# Design review of an antibody Fv against a Pseudomonas chemotaxis protein

A helical asparagine, offering its polar amide among leucines and a valine, is the most distinctive residue of this site on a Pseudomonas chemotaxis protein. The surface around it is mostly helical and mixes exposed hydrophobic side chains with long polar and basic ones.

Target sequence: MKVSLSVAGLARSNESEKNSDIGESDLSATIRQLLKLIRELKAQLAEKMAELQALMAQQGLDAETRQMRAQALQTEVGSLSGALSSANAQLVKVIREEGLSAEQSASIASLM

Starting Fv: VH: EVQLVQSGPEVKKPGASIKVSCRASGYEFTGYLITWVRQAPGQGLEWMGWIADFRGDTNSAQKFQGRVTMTTDTSTSTAYMEVRSLRSDDTAVYYCARTPFIIGMPLSIDYWGQGTLVTVSS VL: DIVMTQSPLSLPVTLGQPASISCRSSRGPRRIFGQFLLNWFQQRPGQSPRRLIHNVFMRDSGVPDRFSGSGSRTDFTLKISRVEAEDVGVYYCMQSDKAPATFGQGTKVEIK

A model of the two together, with the target as the first chain:
């Protein structure tokens, strides 16, 4: 079964360039997909946490506006944290189900 | 509800060993670390190390390496921490605590056991 | 090892007044996300510690909204907007960015 590249497929190819170390690993496709997802979630979470930090440091902002914006950011942070926990739990499950060696497990830790 | 129930208090002589148990319930045991923290009387909290049930790997503070052993029993959702060659300055309350993690990155302790007082005296 | 320094170590407060506890790490974060691996615990007399704040800003479920966390890089603060009698205890910050995880010395909050 052969699949032609589409615009969505080309976008996915560009994504894997920044994850080339994962793509070149000897890990299963399922684990590689989970590692890429975890990296993206960590990056998005770090970005939202930095936004929240900047908001809390902003001077001249009225308390009501600060509270409303902070609450929205905290909701986003909570959602990203939940997704990250779920992805990590799935990775733990797959590692155990695949019976990975100590060397493969160390490889996963280094790629995180 | 998440619970960590520890074994009861113990009195030991210098040179003996102690093995503290920590029985977990209310969550998927293999998906979290168990962290061990101690608190000497009137003192602050001291991180000892953690164990990951899913692979059995551990990380411990250098001062405890060589005389602390951490293990788990997945079938009973129980973690154990053994301190060998006890000294009087090992007298403390020993806590187990649940720690969420991303592989390669332990996060923060979120739930604590009730603590186990271990008294080391001659 | 990263040293976490709390200030003050003893904090007598009047009921209904604000309280502020500082926590400073001896090193900056090793990575961008590491600055968010800072947490606050409360230990009431005779009890086990309990987490109040995780990830610098995020209040745990069931923690009253009079508790708030702030800070960045090496400097972090726990604030209690209006101290209540149940807030008596020792407060600890903890970093988990670099092993071994380390606690601050604790800040004892008392009603004067």
């Amino acid at each position: 079964m052969k699949v032609s590249l589409s615009v969505a497929g080309l976008a996915r190819s560009n994504e894997s360039e920044k994850n080339s170390d994962i793509g070149e690993s000897d890990l299963s496709a399922t684990i590689r997909q989970l590692l890429k997802l975890i990296r993206e979630l960590k990056a998005q979470l770090a970005e939202k946490m930095a936004e929240l930090q900047a908001l809390m440091a902003q001077q001249g902002l009225d308390a009501e506006t600060r509270q409303m914006r902070a609450q929205a950011l905290q909701t986003e942070v909570g959602s990203l944290s939940g997704a990250l926990s779920s992805a990590n739990a799935q990775l733990v499950k797959v590692i155990r189900e695949e019976g990975l060696s100590a060397e493969q497990s160390a490889s996963i830790a280094s790629l995180m | 509800e998440v619970q960590l129930v520890q074994s009861g208090p113990e009195v030991k002589k210098p040179g003996a060993s102690i093995k503290v148990s920590c029985r977990a319930s209310g969550y998927e045991f293999t998906g979290y670390l168990i962290t061990w923290v101690r608190q000497a009387p009137g003192q602050g909290l001291e991180w000892m190390g953690w164990i990951a049930d899913f692979r059995g790997d551990t990380n411990s503070a250098q001062k405890f390496q060589g005389r602390v052993t951490m293990t788990t029993d997945t079938s009973t959702s129980t973690a154990y921490m053994e301190v060998r060659s006890l000294r009087s300055d090992d007298t403390a309350v020993y806590y187990c605590a649940r720690t969420p993690f991303i592989i390669g990155m332990p996060l923060s302790i979120d739930y604590w056991g009730q603590g186990t007082l271990v008294t080391v005296s001659s | 090892d990263i040293v976490m320094t709390q200030s003050p170590l003893s904090l007598p407060v009047t009921l209904g007044q604000p309280a502020s506890i500082s926590c400073r790490s001896s090193r900056g974060p090793r990575r961008i996300f590491g600055q968010f691996l800072l947490n606050w615990f409360q230990q009431r007399p005779g009890q086990s510690p309990r987490r109040l704040i995780h990830n610098v800003f995020m209040r745990d479920s069931g923690v009253p909204d009079r508790f708030s966390g702030s800070g960045s890089r090496t400097d972090f603060t726990l604030k209690i907007s209006r101290v209540e009698a149940e807030d008596v205890g020792v407060y600890y910050c903890m970093q988990s960015d670099k092993a071994p995880a380390t606690f601050g010395q604790g800040t004892k909050v008392e009603i004067k």

Every structure and binding outcome here is predicted, and none has been measured. Numbering is sequential along each chain. Binder residues carry a VH or VL label, and residues without one belong to the target.

In the starting model, the backbones of VH Phe101 and VH Ile103 in CDR-H3 hydrogen-bond to that asparagine, Asn88, while their side chains cover Leu91, Val92, Ala109 and Met112. CDR-H1 and CDR-H2 reach Arg96 and Ser105. VL lies mainly along the target stretch from Leu45 to Met56. Each variant is built on, and judged against, the best design so far, called the incumbent.

1. The VH Glu28Asp/Phe54Tyr/Ile102Leu variant looks like a better binder than the starting design in the prediction. In CDR-H2, VH Tyr54 keeps the phenylalanine's contact with Val92 and adds Ile95 and Arg96. In CDR-H3, VH Leu102 meets Lys42 and Asn88 as well as the original Leu84, while VH residue 28 has no steady partner in either form. The wider coverage from a hydroxyl-bearing ring and a differently branched side chain plausibly explains the gain, though no swap is isolated. All three carry forward.

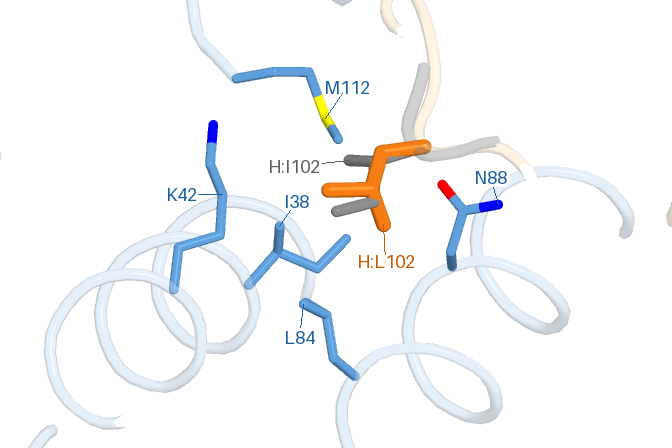
VH Ile102Leu is shown with the old side chain in gray, the new one in orange, and target Ile38, Lys42, Leu84, Asn88 and Met112 in blue. Throughout, dashed lines are the polar contacts of just the one model drawn; the description keeps to bonds found in a majority of the models.

2. For the VH Arg55Pro/Leu102Pro variant, predicted binding deteriorates sharply. In the incumbent, VH Arg55 rests against Ser105, and VH Leu102 against Lys42, Leu84 and Asn88. The variant cannot be placed reliably on the target, so its contacts are unknown. Proline restricts the backbone and removes its amide hydrogen, which may be especially disruptive between the two CDR-H3 residues that bond to Asn88, although either swap could be responsible. The incumbent stays.

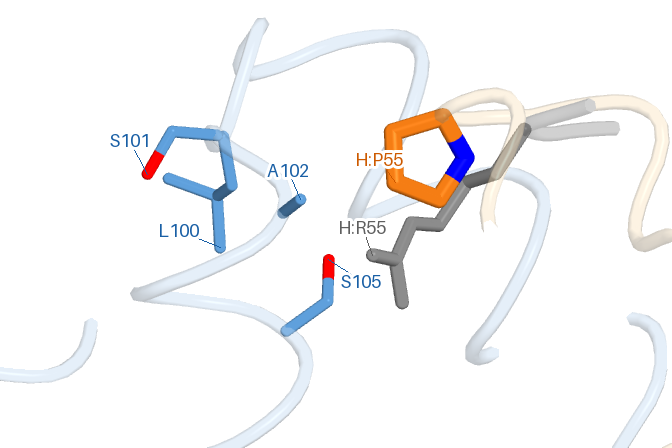
VH Arg55Pro is shown with target Leu100, Ser101, Ala102 and Ser105.

3. With VH Tyr54Ala and VL Phe33Met in place, the binder is predicted to underperform the incumbent by a wide margin. VH Ala54 only grazes Arg96, where tyrosine covers Val92, Ile95 and Arg96, and neighboring VH Arg55 loses Ser105. In CDR-L1, VL Met33 keeps Leu45 and adds Ala46. The lost contacts point to the missing VH ring as the likelier cause, and neither swap is kept.

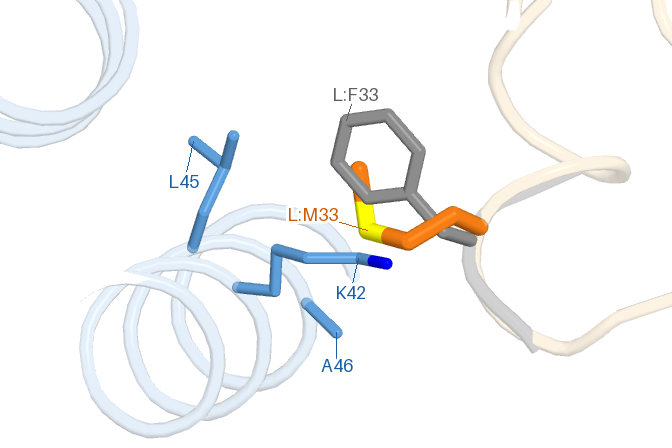
VL Phe33Met is shown with target Lys42, Leu45 and Ala46.

4. Carrying VH Gly31Thr, the binder is expected to attach more firmly. The CDR-H1 glycine has no steady contact, whereas threonine sits against Ala89. Elsewhere, VH Asp28 gains a salt bridge to Lys93 and VL Phe57 loses Met49. This single swap earns the credit, perhaps because a side chain fills space over the small target alanine, or because replacing glycine steadies the loop. The variant becomes the incumbent.

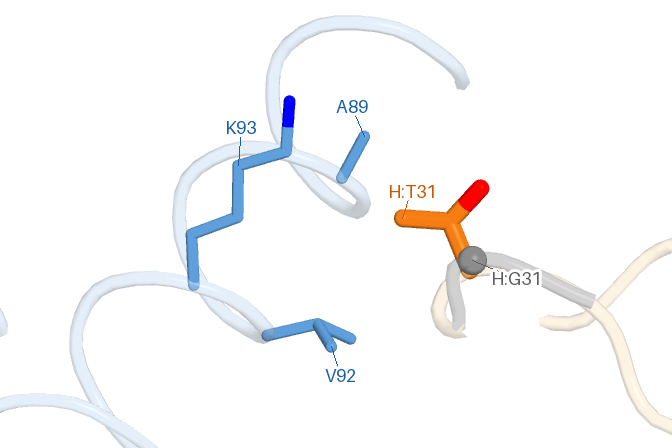
VH Gly31Thr is shown with target Ala89, Val92 and Lys93.

5. The variant combining VH Gly104Met with VL Phe36Leu/Phe57Asn is modelled as a far worse binder than the incumbent. VL Leu36 gives up the ring's contacts with Met49 and Ala50. In CDR-L2, VL Asn57 merely brushes Leu52 and Gln74, where phenylalanine covers Leu52, Gln53 and Met56, and the VL framework lets go of Gln53. VH Met104 settles against Ala109 and other VH contacts appear, but these apparently cannot offset the loss of hydrophobic cover from VL. All three swaps are dropped.

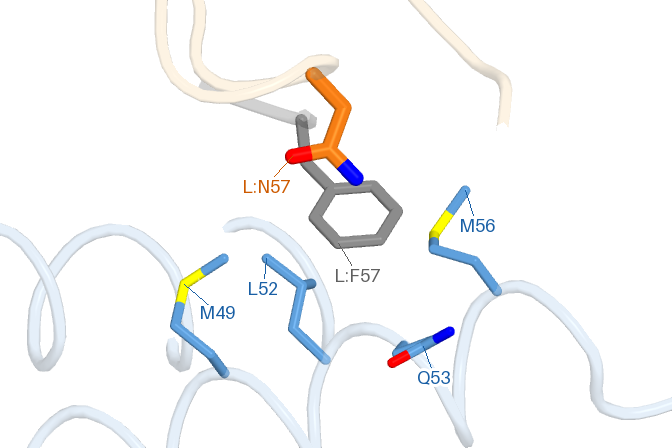
VL Phe57Asn is shown with target Met49, Leu52, Gln53 and Met56.

6. For the VH Arg55Leu and VL Phe57Val variant, predicted binding persists about unchanged. VH Leu55 loses the arginine's hydrogen bond to Ser105 and only skims the target. VL Val57 gives up Gln53 but retains Leu52 and Met56 and adds a backbone hydrogen bond to Gln74. Set beside variant 5, this suggests that hydrophobic character matters more than a ring at that VL position. The incumbent is retained.

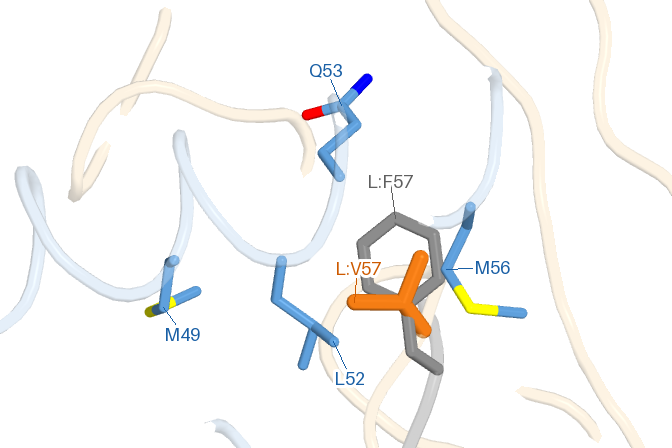
VL Phe57Val is shown with target Met49, Leu52, Gln53 and Met56.

7. With VH Thr31Ala and VL Phe33Trp in place, the binder roughly matches the incumbent in the prediction. VH Ala31 makes only slight contact with Ala89, and the salt bridge from VH Asp28 to Lys93 disappears. VL Trp33 lies on Leu45 as phenylalanine does, so the larger ring finds no new partner. VL Gln35 picks up Met49 and Gln53 while VL Phe36 and VL Asn55 release Met49, shifts that may balance out. Neither swap is adopted.

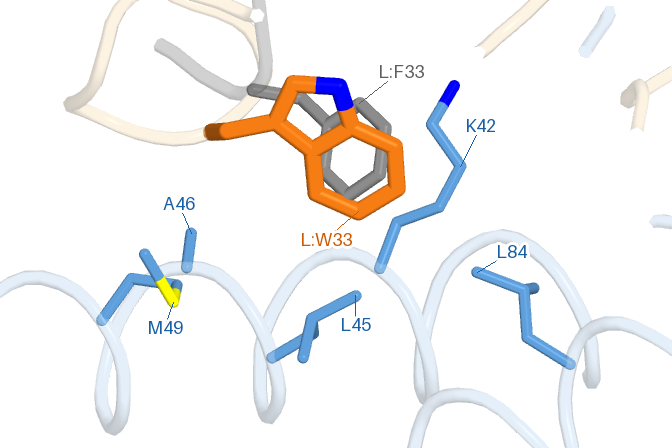
VL Phe33Trp is shown with target Lys42, Leu45, Ala46, Met49 and Leu84.

8. Carrying VL Asn55Tyr/Lys98Pro, the binder is predicted to hold the target more firmly. VL Tyr55 in CDR-L2 meets Met49 as the asparagine does, but an aromatic face generally suits methionine better than a small amide. VL residue 98 in CDR-L3 has no steady contact before or after, so any effect of the proline is presumably indirect. VL Phe33 gains Lys42, Ala46 and Leu84, while other VL contacts with Met49, Gln53 and Gln74 lapse. The two swaps cannot be separated here, and both enter the incumbent.

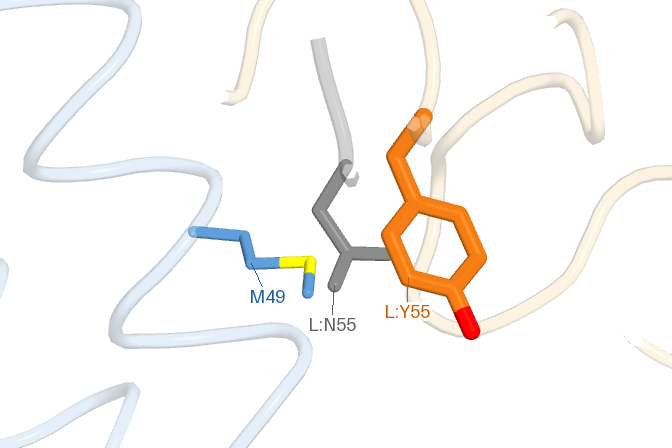
VL Asn55Tyr is shown with target Met49.

9. The VH Thr31Ala variant looks like neither a better nor a worse binder than the incumbent when modelled. Alanine still rests on Ala89, although VH Asp28 again loses its salt bridge to Lys93. A methyl group therefore seems sufficient, and the salt bridge is unlikely to be the main source of the gain in variant 4. VH Thr31 stays.

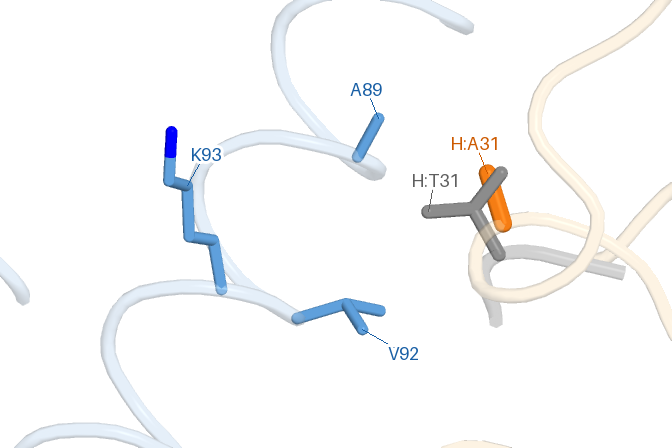
VH Thr31Ala is shown with target Ala89, Val92 and Lys93.

10. For the VH Phe101His/Ile103Met variant, computed binding deteriorates. Both backbone hydrogen bonds to Asn88 survive, but the smaller, more polar VH His101 no longer covers Val92. VH Met103 keeps Leu91, Ile95, Ala109 and Met112 while trading Ile108 for Ser105, and the Lys93 salt bridge is lost as well. Poorer hydrophobic fit at either CDR-H3 position could explain the decline. The incumbent stands.

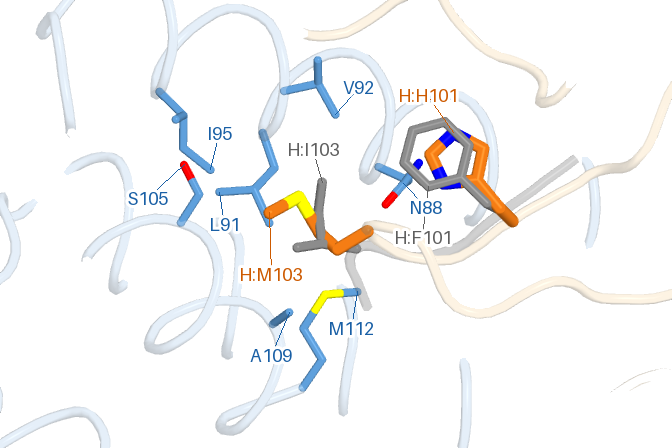
VH Phe101His/Ile103Met is shown with target Asn88, Leu91, Val92, Ile95, Ser105, Ala109 and Met112.

11. With VL Ile32Leu/Tyr55Gly in place, the binder is expected to underperform the incumbent. VL residue 32 only grazes Lys42 in either form, while VL Gly55 retains little of the tyrosine's contact with Met49. Uncovering that methionine, perhaps with added loop flexibility, is the likelier cause and agrees with variant 8. Both swaps are discarded.

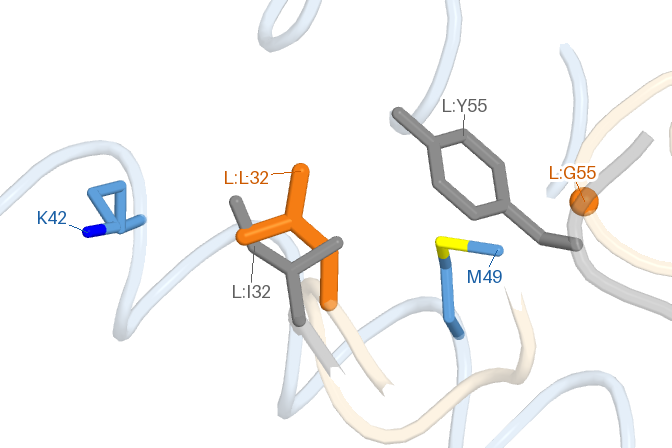
VL Ile32Leu/Tyr55Gly is shown with target Lys42 and Met49.

12. Carrying VH Leu102Met and VL Phe33Trp/Arg59Thr, the binder is predicted to attach less firmly. VH Met102 keeps Leu84, Asn88 and Met112 but loses Lys42. VL Trp33 holds the phenylalanine's partners except Met49, and VL Thr59 loses the arginine's faint contact with Gln74. Tryptophan is tolerated in variant 7, but the phenylalanine it replaces now covers more of the target, so any of these swaps may contribute. None carries forward.

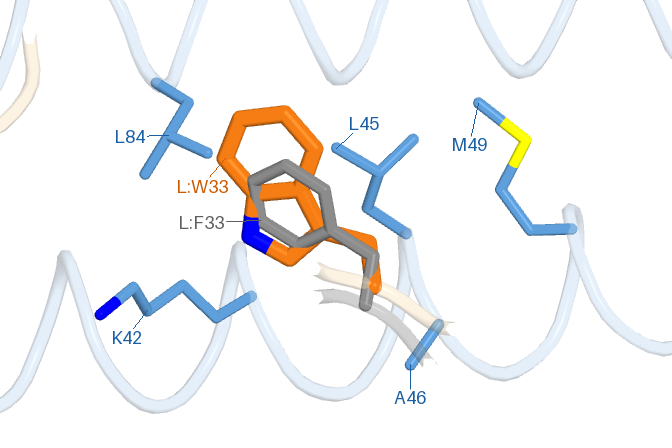
VL Phe33Trp is shown with target Lys42, Leu45, Ala46, Met49 and Leu84.

13. The VH Thr30Ile variant is modelled as about as good a binder as the incumbent. The CDR-H1 isoleucine keeps the threonine's contact with Arg96 and extends to Val92, but VH Tyr54 loses Arg96. The two binder residues seem to share one patch, so extra bulk may simply redistribute contact. VH Thr30 remains.

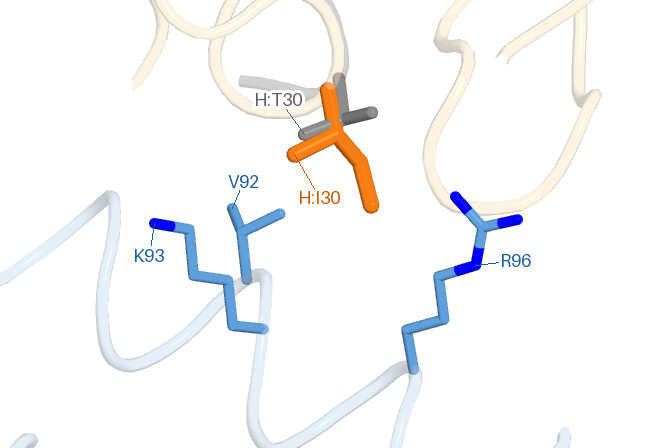
VH Thr30Ile is shown with target Val92, Lys93 and Arg96.

14. For the VH Tyr32Phe variant, binding is predicted to stay much the same. Either ring makes only glancing contact with Ser85, which suggests that the hydroxyl does little at this edge of the interface. The incumbent keeps its tyrosine.

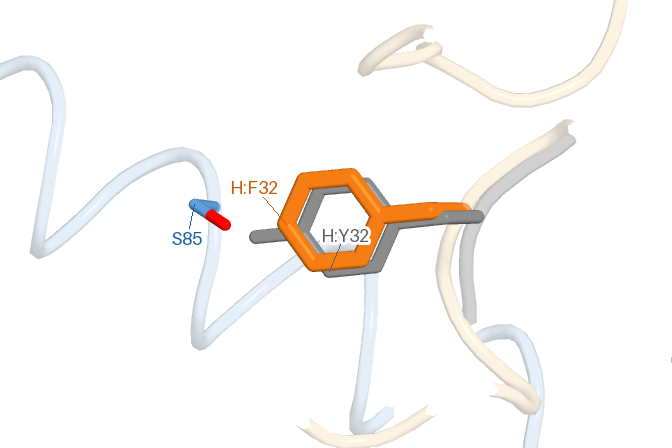
VH Tyr32Phe is shown with target Ser85.

15. With VH Phe101Asn and VL Gln35Val in place, the binder falls behind the incumbent in the prediction. VH Asn101 preserves the backbone bond to Asn88 but leaves Val92, and VH Ile103 picks up Val92 while losing Ile95 and Ile108. VL Val35 still meets Met49 but cannot make the glutamine's hydrogen bond to Gln53, and VL Phe33 loses Met49. The parallel with variant 10 suggests that the VH phenylalanine matters, though the VL swap may share the cost. Neither is kept.

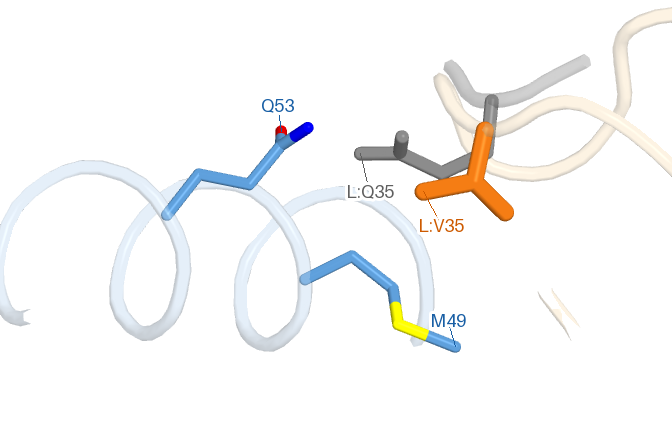
VL Gln35Val is shown with target Met49 and Gln53.

16. Carrying VH Arg55Asn, the binder is expected to attach with about equal firmness. Arginine hydrogen-bonds to Ser105 and the backbone of Leu100, whereas asparagine has no steady contact. The contacts alone do not explain the tie, though such bonds may gain little over bonds to water. The incumbent is unchanged.

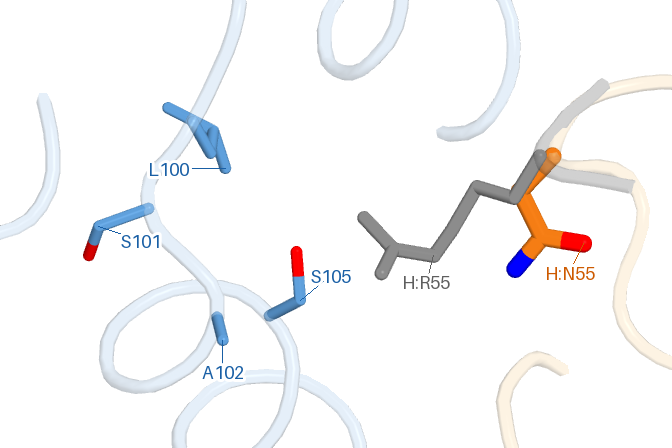
VH Arg55Asn is shown with target Leu100, Ser101, Ala102 and Ser105.

The best design overall is variant 8, which carries VH Glu28Asp/Gly31Thr/Phe54Tyr/Ile102Leu and VL Asn55Tyr/Lys98Pro. It is predicted to bind far better than the starting Fv, and its interface is modelled with confidence.

Final Fv: VH: EVQLVQSGPEVKKPGASIKVSCRASGYDFTTYLITWVRQAPGQGLEWMGWIADYRGDTNSAQKFQGRVTMTTDTSTSTAYMEVRSLRSDDTAVYYCARTPFLIGMPLSIDYWGQGTLVTVSS VL: DIVMTQSPLSLPVTLGQPASISCRSSRGPRRIFGQFLLNWFQQRPGQSPRRLIHYVFMRDSGVPDRFSGSGSRTDFTLKISRVEAEDVGVYYCMQSDPAPATFGQGTKVEIK

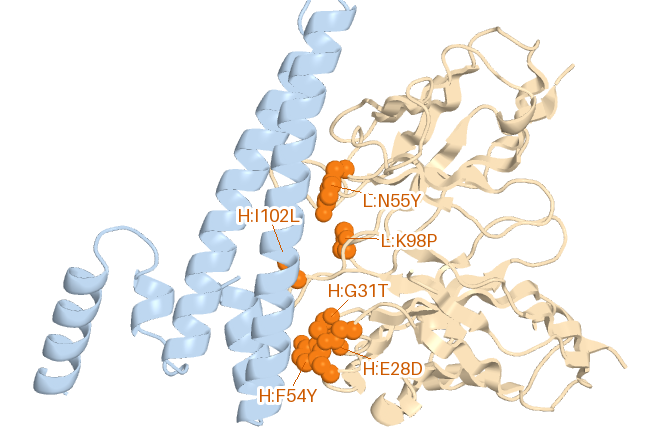
The whole final complex is shown with the target in pale blue, the binder in pale orange, and side chains that differ from the start as orange spheres.

On the VH side, the predictions favor a CDR-H3 that bonds to Asn88 through its backbone and surrounds it with hydrophobic side chains. That means VH Phe101 on Val92, VH Leu102 against Lys42 and Leu84, and VH Ile103 among Leu91, Ile95, Ile108, Ala109 and Met112. They also favor a large aromatic such as VH Tyr54 beside Val92 and Arg96. The best isolated evidence is for a small side chain at VH position 31, where threonine or alanine covers Ala89.

On the VL side, the predictions favor hydrophobic cover from Leu45 to Leu52, with VL Phe33 and VL Tyr55 on Met49, a nonpolar residue at VL position 57, and VL Gln35 available to bond with Gln53. The Lys93 salt bridge and the hydrogen bonds of VH Arg55 appear dispensable. The changes to avoid, all inferred from combined swaps, are paired prolines at VH positions 55 and 102, polar replacements for VH Phe101 or VL Phe57, and cutting VH Tyr54 or VL Tyr55 back to a minimal residue.